The starting design was a 71-residue minibinder that laid two helices across the β-strands of its target, a dirigent protein from unclassified Alphaproteobacteria.

Target sequence: MRQLFVSTTAILLLAATASVAQETSLVGFPTSADNTQYTRQHVIEVDDVPGHQIRVFAIRRTFPKDPPIIGGLALKEQLSRGLTDYISNSGTGNFYGTYVLENGDKFFTRSSLVAHKAGAGLSSITVGRITGGTGKFATMQGEVRTLVTSDQAAGINEGFTTIEYVLNPETDAKASRAPAAGQR

Starting binder sequence: MSRKEERERRKRRIRRFIRRFLRRAMRIYQDLVEELESTDDEEEQELIKKMLRALLEMMKIFYRAYRELER

In silico complex, binder last:
Amino acid sequence: MRQLFVSTTAILLLAATASVAQETSLVGFPTSADNTQYTRQHVIEVDDVPGHQIRVFAIRRTFPKDPPIIGGLALKEQLSRGLTDYISNSGTGNFYGTYVLENGDKFFTRSSLVAHKAGAGLSSITVGRITGGTGKFATMQGEVRTLVTSDQAAGINEGFTTIEYVLNPETDAKASRAPAAGQR
Amino acid sequence: MSRKEERERRKRRIRRFIRRFLRRAMRIYQDLVEELESTDDEEEQELIKKMLRALLEMMKIFYRAYRELER
Repeated sequence: MRQLFVSTTAILLLAATASVAQETSLVGFPTSADNTQYTRQHVIEVDDVPGHQIRVFAIRRTFPKDPPIIGGLALKEQLSRGLTDYISNSGTGNFYGTYVLENGDKFFTRSSLVAHKAGAGLSSITVGRITGGTGKFATMQGEVRTLVTSDQAAGINEGFTTIEYVLNPETDAKASRAPAAGQR
Repeated sequence: MSRKEERERRKRRIRRFIRRFLRRAMRIYQDLVEELESTDDEEEQELIKKMLRALLEMMKIFYRAYRELER
């Protein structure tokens, strides 16, 4: 094998990348009626059991004060479009997110939702992943999580989203393969 | 090591603690939501709802601290 000098180079590169490029960034933002607007909603009753609804929705969020900073840029707006399949506020859903930064660059997410009825409202968890982006976010990777608790009788409608991400991750080839066992 | 380097190292350490807390709190949140669905006792349901709300608020506070430490 004529790879001994390549193995030495790979070791040096791994050490450098381990010390600089490995940390993820974390950003979060709250959600409430104050920063969230439904721009479209459509409900279809399924009529097989009481309270079975399919809902298609679009949500727009804005951040006029203290916007989240993602990749060094302020988040201008966040759009979510999706579908839920609930029986009396319990069930599942899927939705797609668009994040528009102040310079017009974007990143996109795909998420799955599980919700459980909680009185007249619900509690839910959403887990998603970054699926792509434009400009500065073209190689972004990360995970999105959103927690929601609502209770109409108590007047509660609260949520919080976190995004854990890396803008320019290591290439997949290195992440999927251990370095060859070079001479040590 | 300078005072600035020590302060930056402490900030990184605290940020790591906050990241661990947030990940763990999301798991606890999910477990509580499942527990809420599994009980039909109204007093237990109200307690669990209060715990979910408190946990969500704590996560917001910890994230705010995390952001302050990034500056």

Helix 1 ran from target Thr24 and Glu164 to His116, while helix 2 ran back from target Ala118 and Asp151, over Leu147 and Phe160, to Leu26 and Asp66. All structures and changes in binding were computed, and none was checked by experiment. Each step made one substitution in the incumbent, the best design so far.

## Step 1: R23E

Binder Arg23, in helix 1, formed a salt bridge with target Glu164. For predicted binding, R23E was neutral, and it was not kept. Glu23 sat near the like-charged Glu164 without evident cost, suggesting that the bridge contributed little.

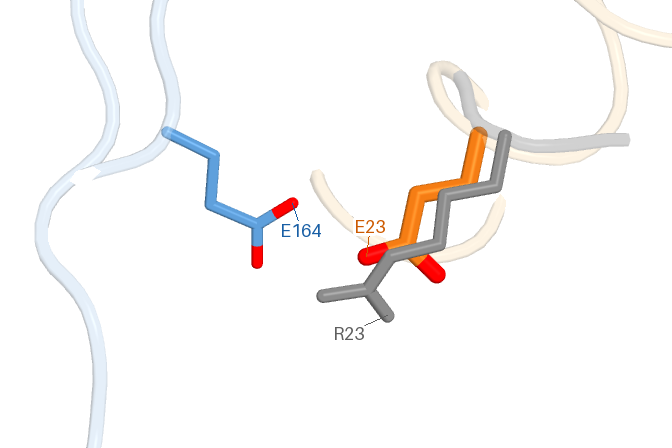
R23E is shown beside target Glu164, with the old side chain gray, the new one orange and the target residue blue. Dashes in these pictures mark polar contacts in a single prediction; the text goes by what most predictions agree on, which may be fewer bonds.

## Step 2: R67P

Binder Arg67, late in helix 2, paired with target Asp66. Our model estimated that R67P diminished binding, so arginine stayed. The variant could not be placed reliably. Proline cannot form the salt bridge and tends to disrupt helices, and either effect may have mattered.

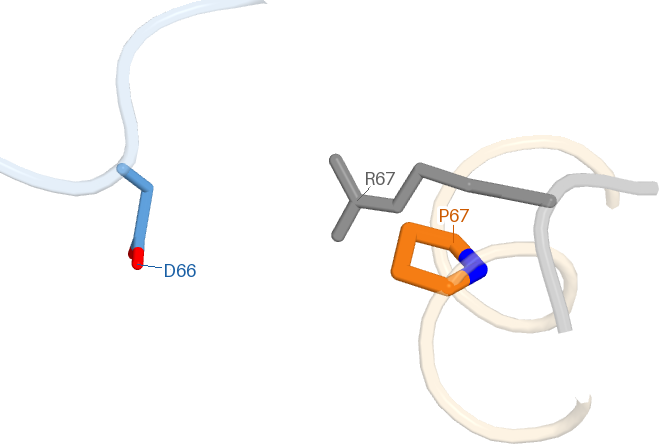
R67P is shown with target Asp66.

## Step 3: L56K

Binder Leu56, midway along helix 2, rested against target Leu147, Glu158 and Phe160. Introduced into the incumbent, L56K produced a predicted loss in binding and was dropped. Its docking was uncertain, but a charge was probably unwelcome beside two hydrophobic target residues, even with Glu158 nearby.

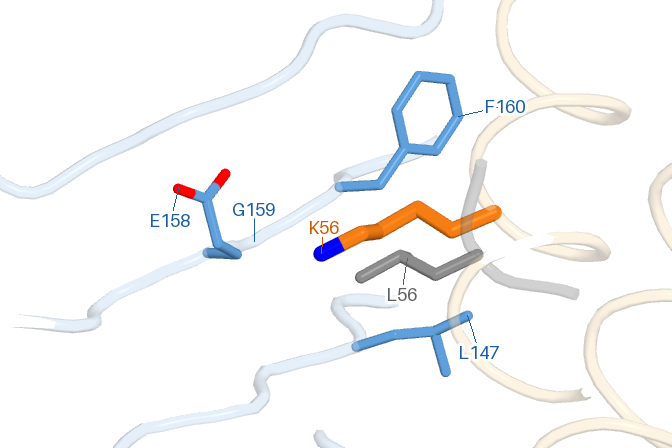
L56K is shown with target Leu147, Glu158, Gly159 and Phe160.

## Step 4: V33R

Binder Val33, in helix 1, touched target His116. When modeled, V33R appeared to impair binding, and valine was retained. No dependable arrangement of the complex emerged. A long, charged side chain may have fitted poorly where a compact, nonpolar one had been.

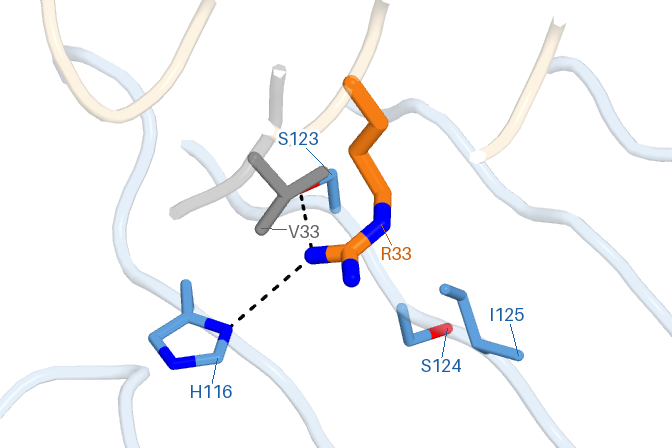
V33R is shown with target His116, Ser123, Ser124 and Ile125.

## Step 5: Y66E

Binder Tyr66, in helix 2, lay against target Leu26. Given Y66E, the binder was expected to bind about as well, and the incumbent stood. Glu66 had no stable partner, and binder Arg19 lost its bonds to target Thr24 and Glu164. Binder Leu22, Arg23 and Tyr29 gained contacts with target Phe160, Leu26 and Ile125, respectively, which may have compensated.

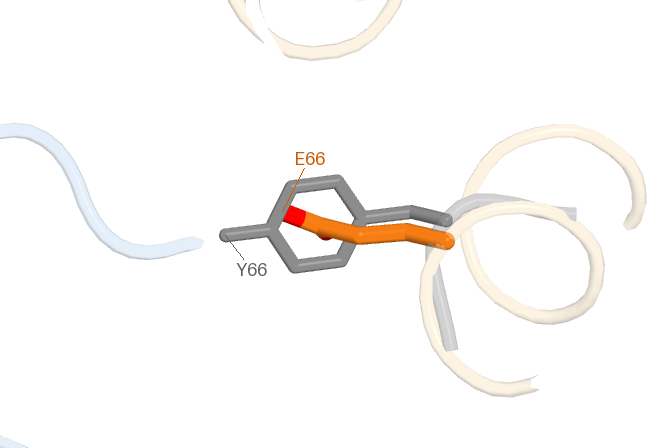
Y66E is shown with the old binder laid onto the new pose and no target residue close enough to draw.

## Step 6: E37F

Binder Glu37, in helix 1, contacted target His116. E37F was computed to be neutral for binding and was not adopted. The variant's placement was uncertain, so contacts could not explain the result.

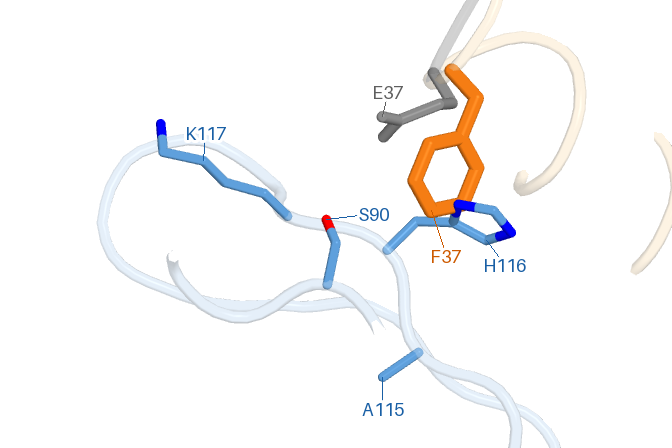
E37F is shown laid onto the earlier design's pose, near target Ser90, Ala115, His116 and Lys117.

## Step 7: E70V

Binder Glu70, at the end of helix 2, had no persistent contact with the target. Our model estimated that E70V left binding essentially unchanged, and it was set aside. Valine found no steady partner either, consistent with a position outside the interface.

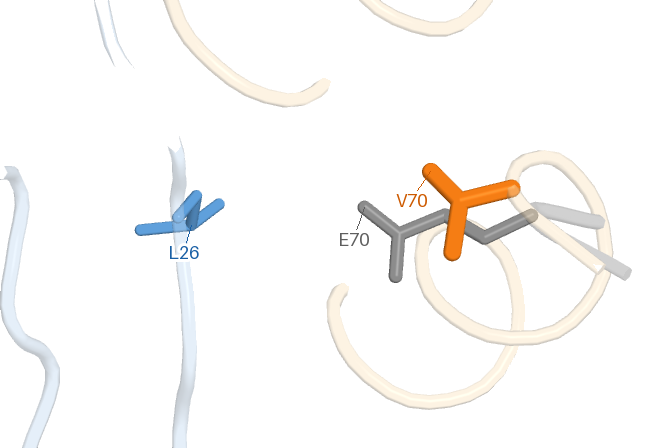
E70V is shown with target Leu26.

## Step 8: K49Q

Binder Lys49, in helix 2, touched target Ala118 and formed a salt bridge with Asp151. In the incumbent, K49Q produced a large gain in predicted binding and was carried forward. Gln49 gave up the bridge, kept the Ala118 contact and added one with target Thr149. A shorter, neutral amide may have been easier to shield from water here than a charged amine.

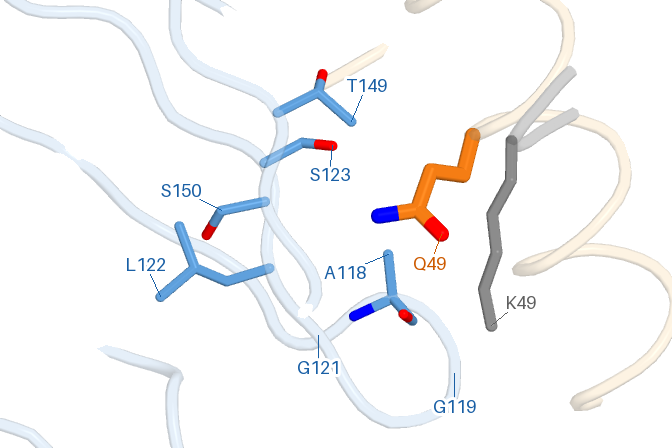
K49Q is shown with target residues including Ala118, Gly119, Thr149 and Ser150.

## Step 9: Y63A

Binder Tyr63, in helix 2, covered target Val27, Gly28 and Phe160 and hydrogen-bonded to the Gly28 backbone. In the model, Y63A appeared to impair binding, so tyrosine stayed. Ala63 still touched Gly28 and Phe160 but lost Val27 and the hydrogen bond, and binder Arg53 lost its salt bridge to target Glu158. New contacts from binder Leu22, Met26 and Met59 apparently could not make up the difference.

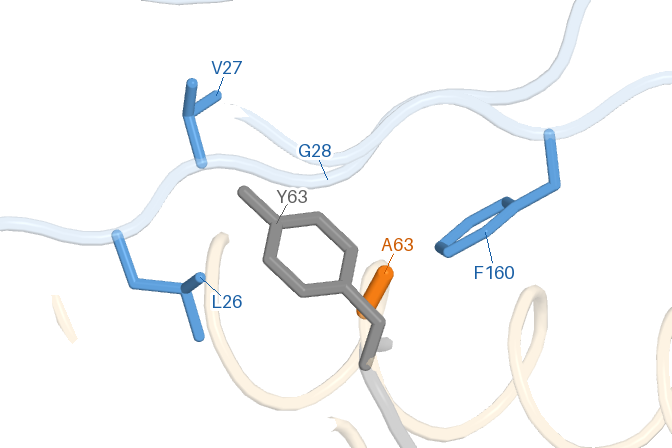
Y63A is shown with target Leu26, Val27, Gly28 and Phe160.

## Step 10: L22M

Binder Leu22, in helix 1, only grazed target Leu26. With L22M, the binder was predicted to bind much as before, and leucine was retained. Methionine made the same marginal contact, so this exchange of nonpolar residues probably altered little.

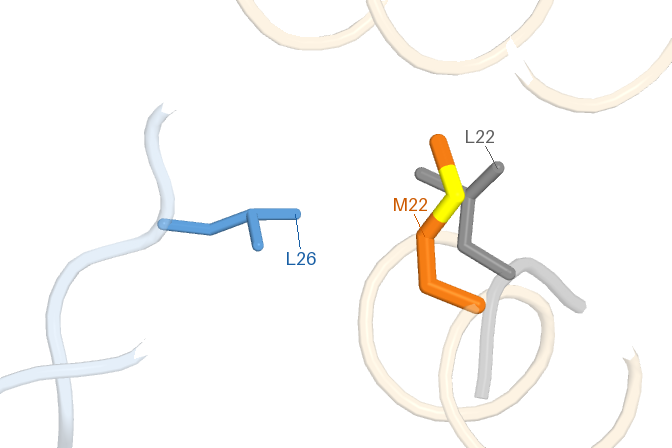
L22M is shown with target Leu26.

## Step 11: R53Y

Binder Arg53, in helix 2, lay along target Thr149 and Ile156 and formed a salt bridge with Glu158. For predicted binding, R53Y was detrimental, and it was discarded. Tyr53 touched Ile156 and Glu158 but offered no countercharge. Binder Lys60 now paired with target Glu158, while binder Glu57 also came near that acid, plausibly leaving a poorer charge balance.

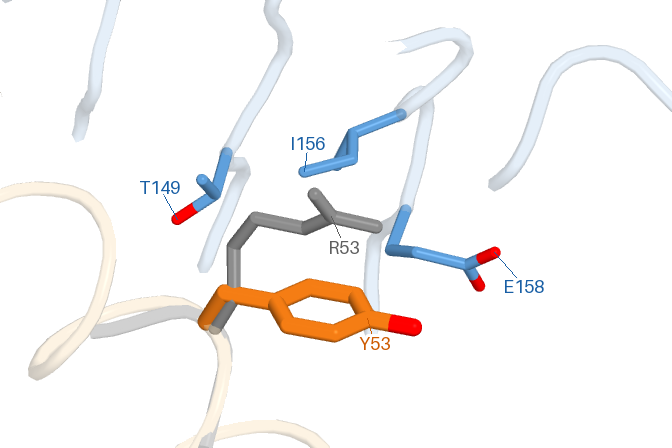
R53Y is shown with target Thr149, Ile156 and Glu158.

## Step 12: Y29F

Binder Tyr29, in helix 1, contacted target Leu147 and hydrogen-bonded to Thr149 and the Val148 backbone. Our model estimated that Y29F boosted binding, and it joined K49Q in the incumbent. Phe29 lost those bonds but nestled against target Ile125 and Leu147, which also gained contacts from binder Val33 and Met26, respectively. Binder Gln49 now hydrogen-bonded to target Thr149. Removing the hydroxyl probably improved nonpolar packing while leaving that threonine with a partner.

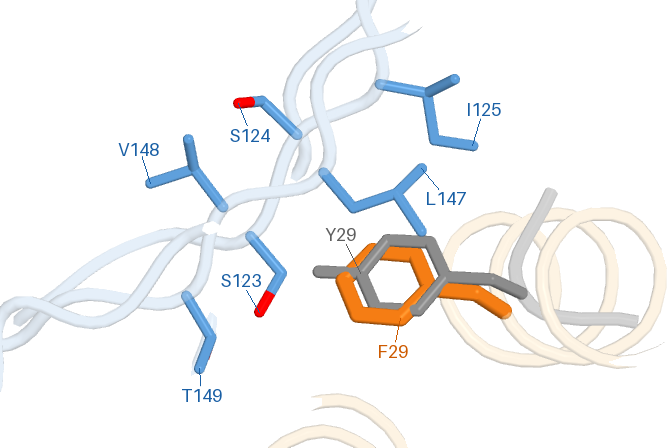
Y29F is shown with target residues including Ile125, Leu147, Val148 and Thr149.

## Step 13: Y63D

Binder Tyr63 now touched target Leu26 as well as Val27, Gly28 and Phe160, and retained its bond to the Gly28 backbone. Introduced into the incumbent, Y63D produced a large predicted loss in binding and was rejected. Asp63 reached only Gly28 and Phe160, without the hydrogen bond. Despite new contacts elsewhere, binder Val33 and Arg53 disengaged from target Ile125 and Glu158, respectively. Like alanine, aspartate removed the ring, and its charge probably added a penalty on this nonpolar surface.

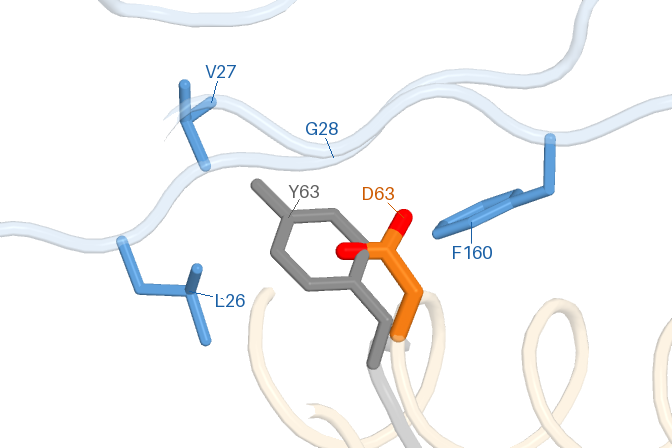
Y63D is shown with target Leu26, Val27, Gly28 and Phe160.

## Step 14: L56E

In the incumbent, binder Leu56 sat against target Leu147 and Glu158. When modeled, L56E appeared to impair binding severely, so leucine remained. As with lysine, the complex was poorly defined. The losses with both charges suggested a need for a nonpolar residue, and repulsion from Glu158 may have further penalized glutamate.

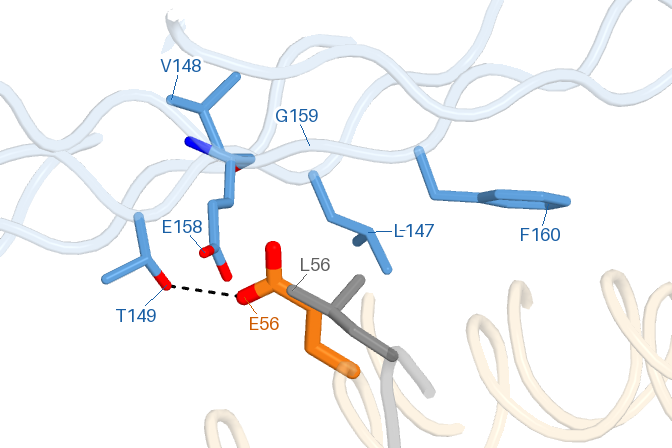
L56E is shown with target residues including Leu147, Thr149, Glu158 and Phe160.

## Step 15: L52Q

Binder Leu52, in helix 2, made only glancing contact with target Ser123. Given L52Q, the binder was expected to bind better, and this variant became the incumbent. Gln52 hydrogen-bonded to Ser123, suggesting that an amide suited this polar spot better than leucine. Binder Arg19 also formed a salt bridge with target Glu164, and binder Gln45 and Gln49 settled against target Ala118 and Thr149, respectively.

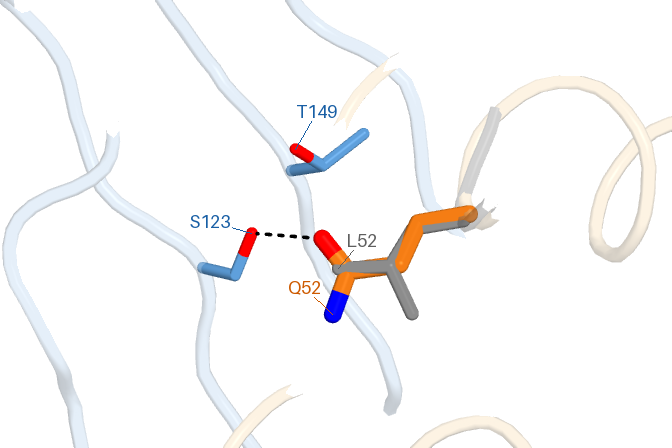
L52Q is shown with target Ser123 and Thr149.

## The final design and the target's preferences

The best design was Y29F/K49Q/L52Q. It was predicted to bind far better than the start, and its interface was modeled with confidence.

Final binder sequence: MSRKEERERRKRRIRRFIRRFLRRAMRIFQDLVEELESTDDEEEQELIQKMQRALLEMMKIFYRAYRELER

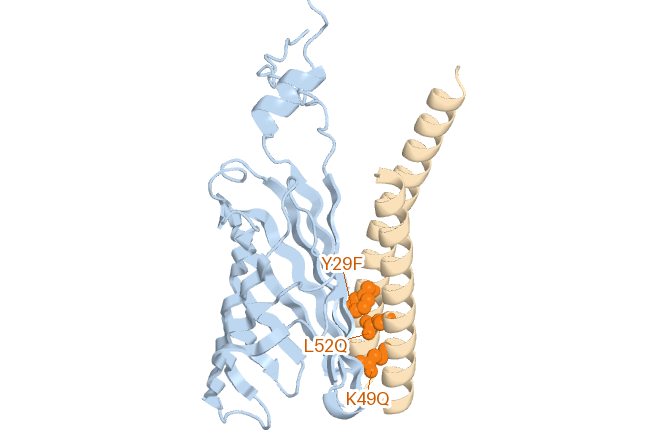
The final complex is shown with the target pale blue, the binder pale orange and the side chains of Y29F/K49Q/L52Q as orange spheres.

The predictions favored a hydrophobic center over target Ile125, Leu147 and Phe160, supplied by binder Met26, Phe29, Val33, Leu56 and Met59, with phenylalanine preferred to tyrosine at position 29. Beside it, they favored neutral amides at binder positions 49 and 52, bonding to target Thr149, the Ser150 backbone and Ser123. They also favored keeping binder Tyr63 over target Val27, Gly28 and Phe160, and the positive binder Arg53 opposite target Glu158.

On the binder, the predictions argued against either charge at position 56, a small or acidic residue at 63, arginine at 33, tyrosine at 53 and proline at 67. Positions 22, 23, 37, 66 and 70 each tolerated the one substitution tried, without gain. Salt bridges and hydrogen bonds were not always worth preserving, since two of the three retained substitutions gave up such interactions and still improved predicted binding.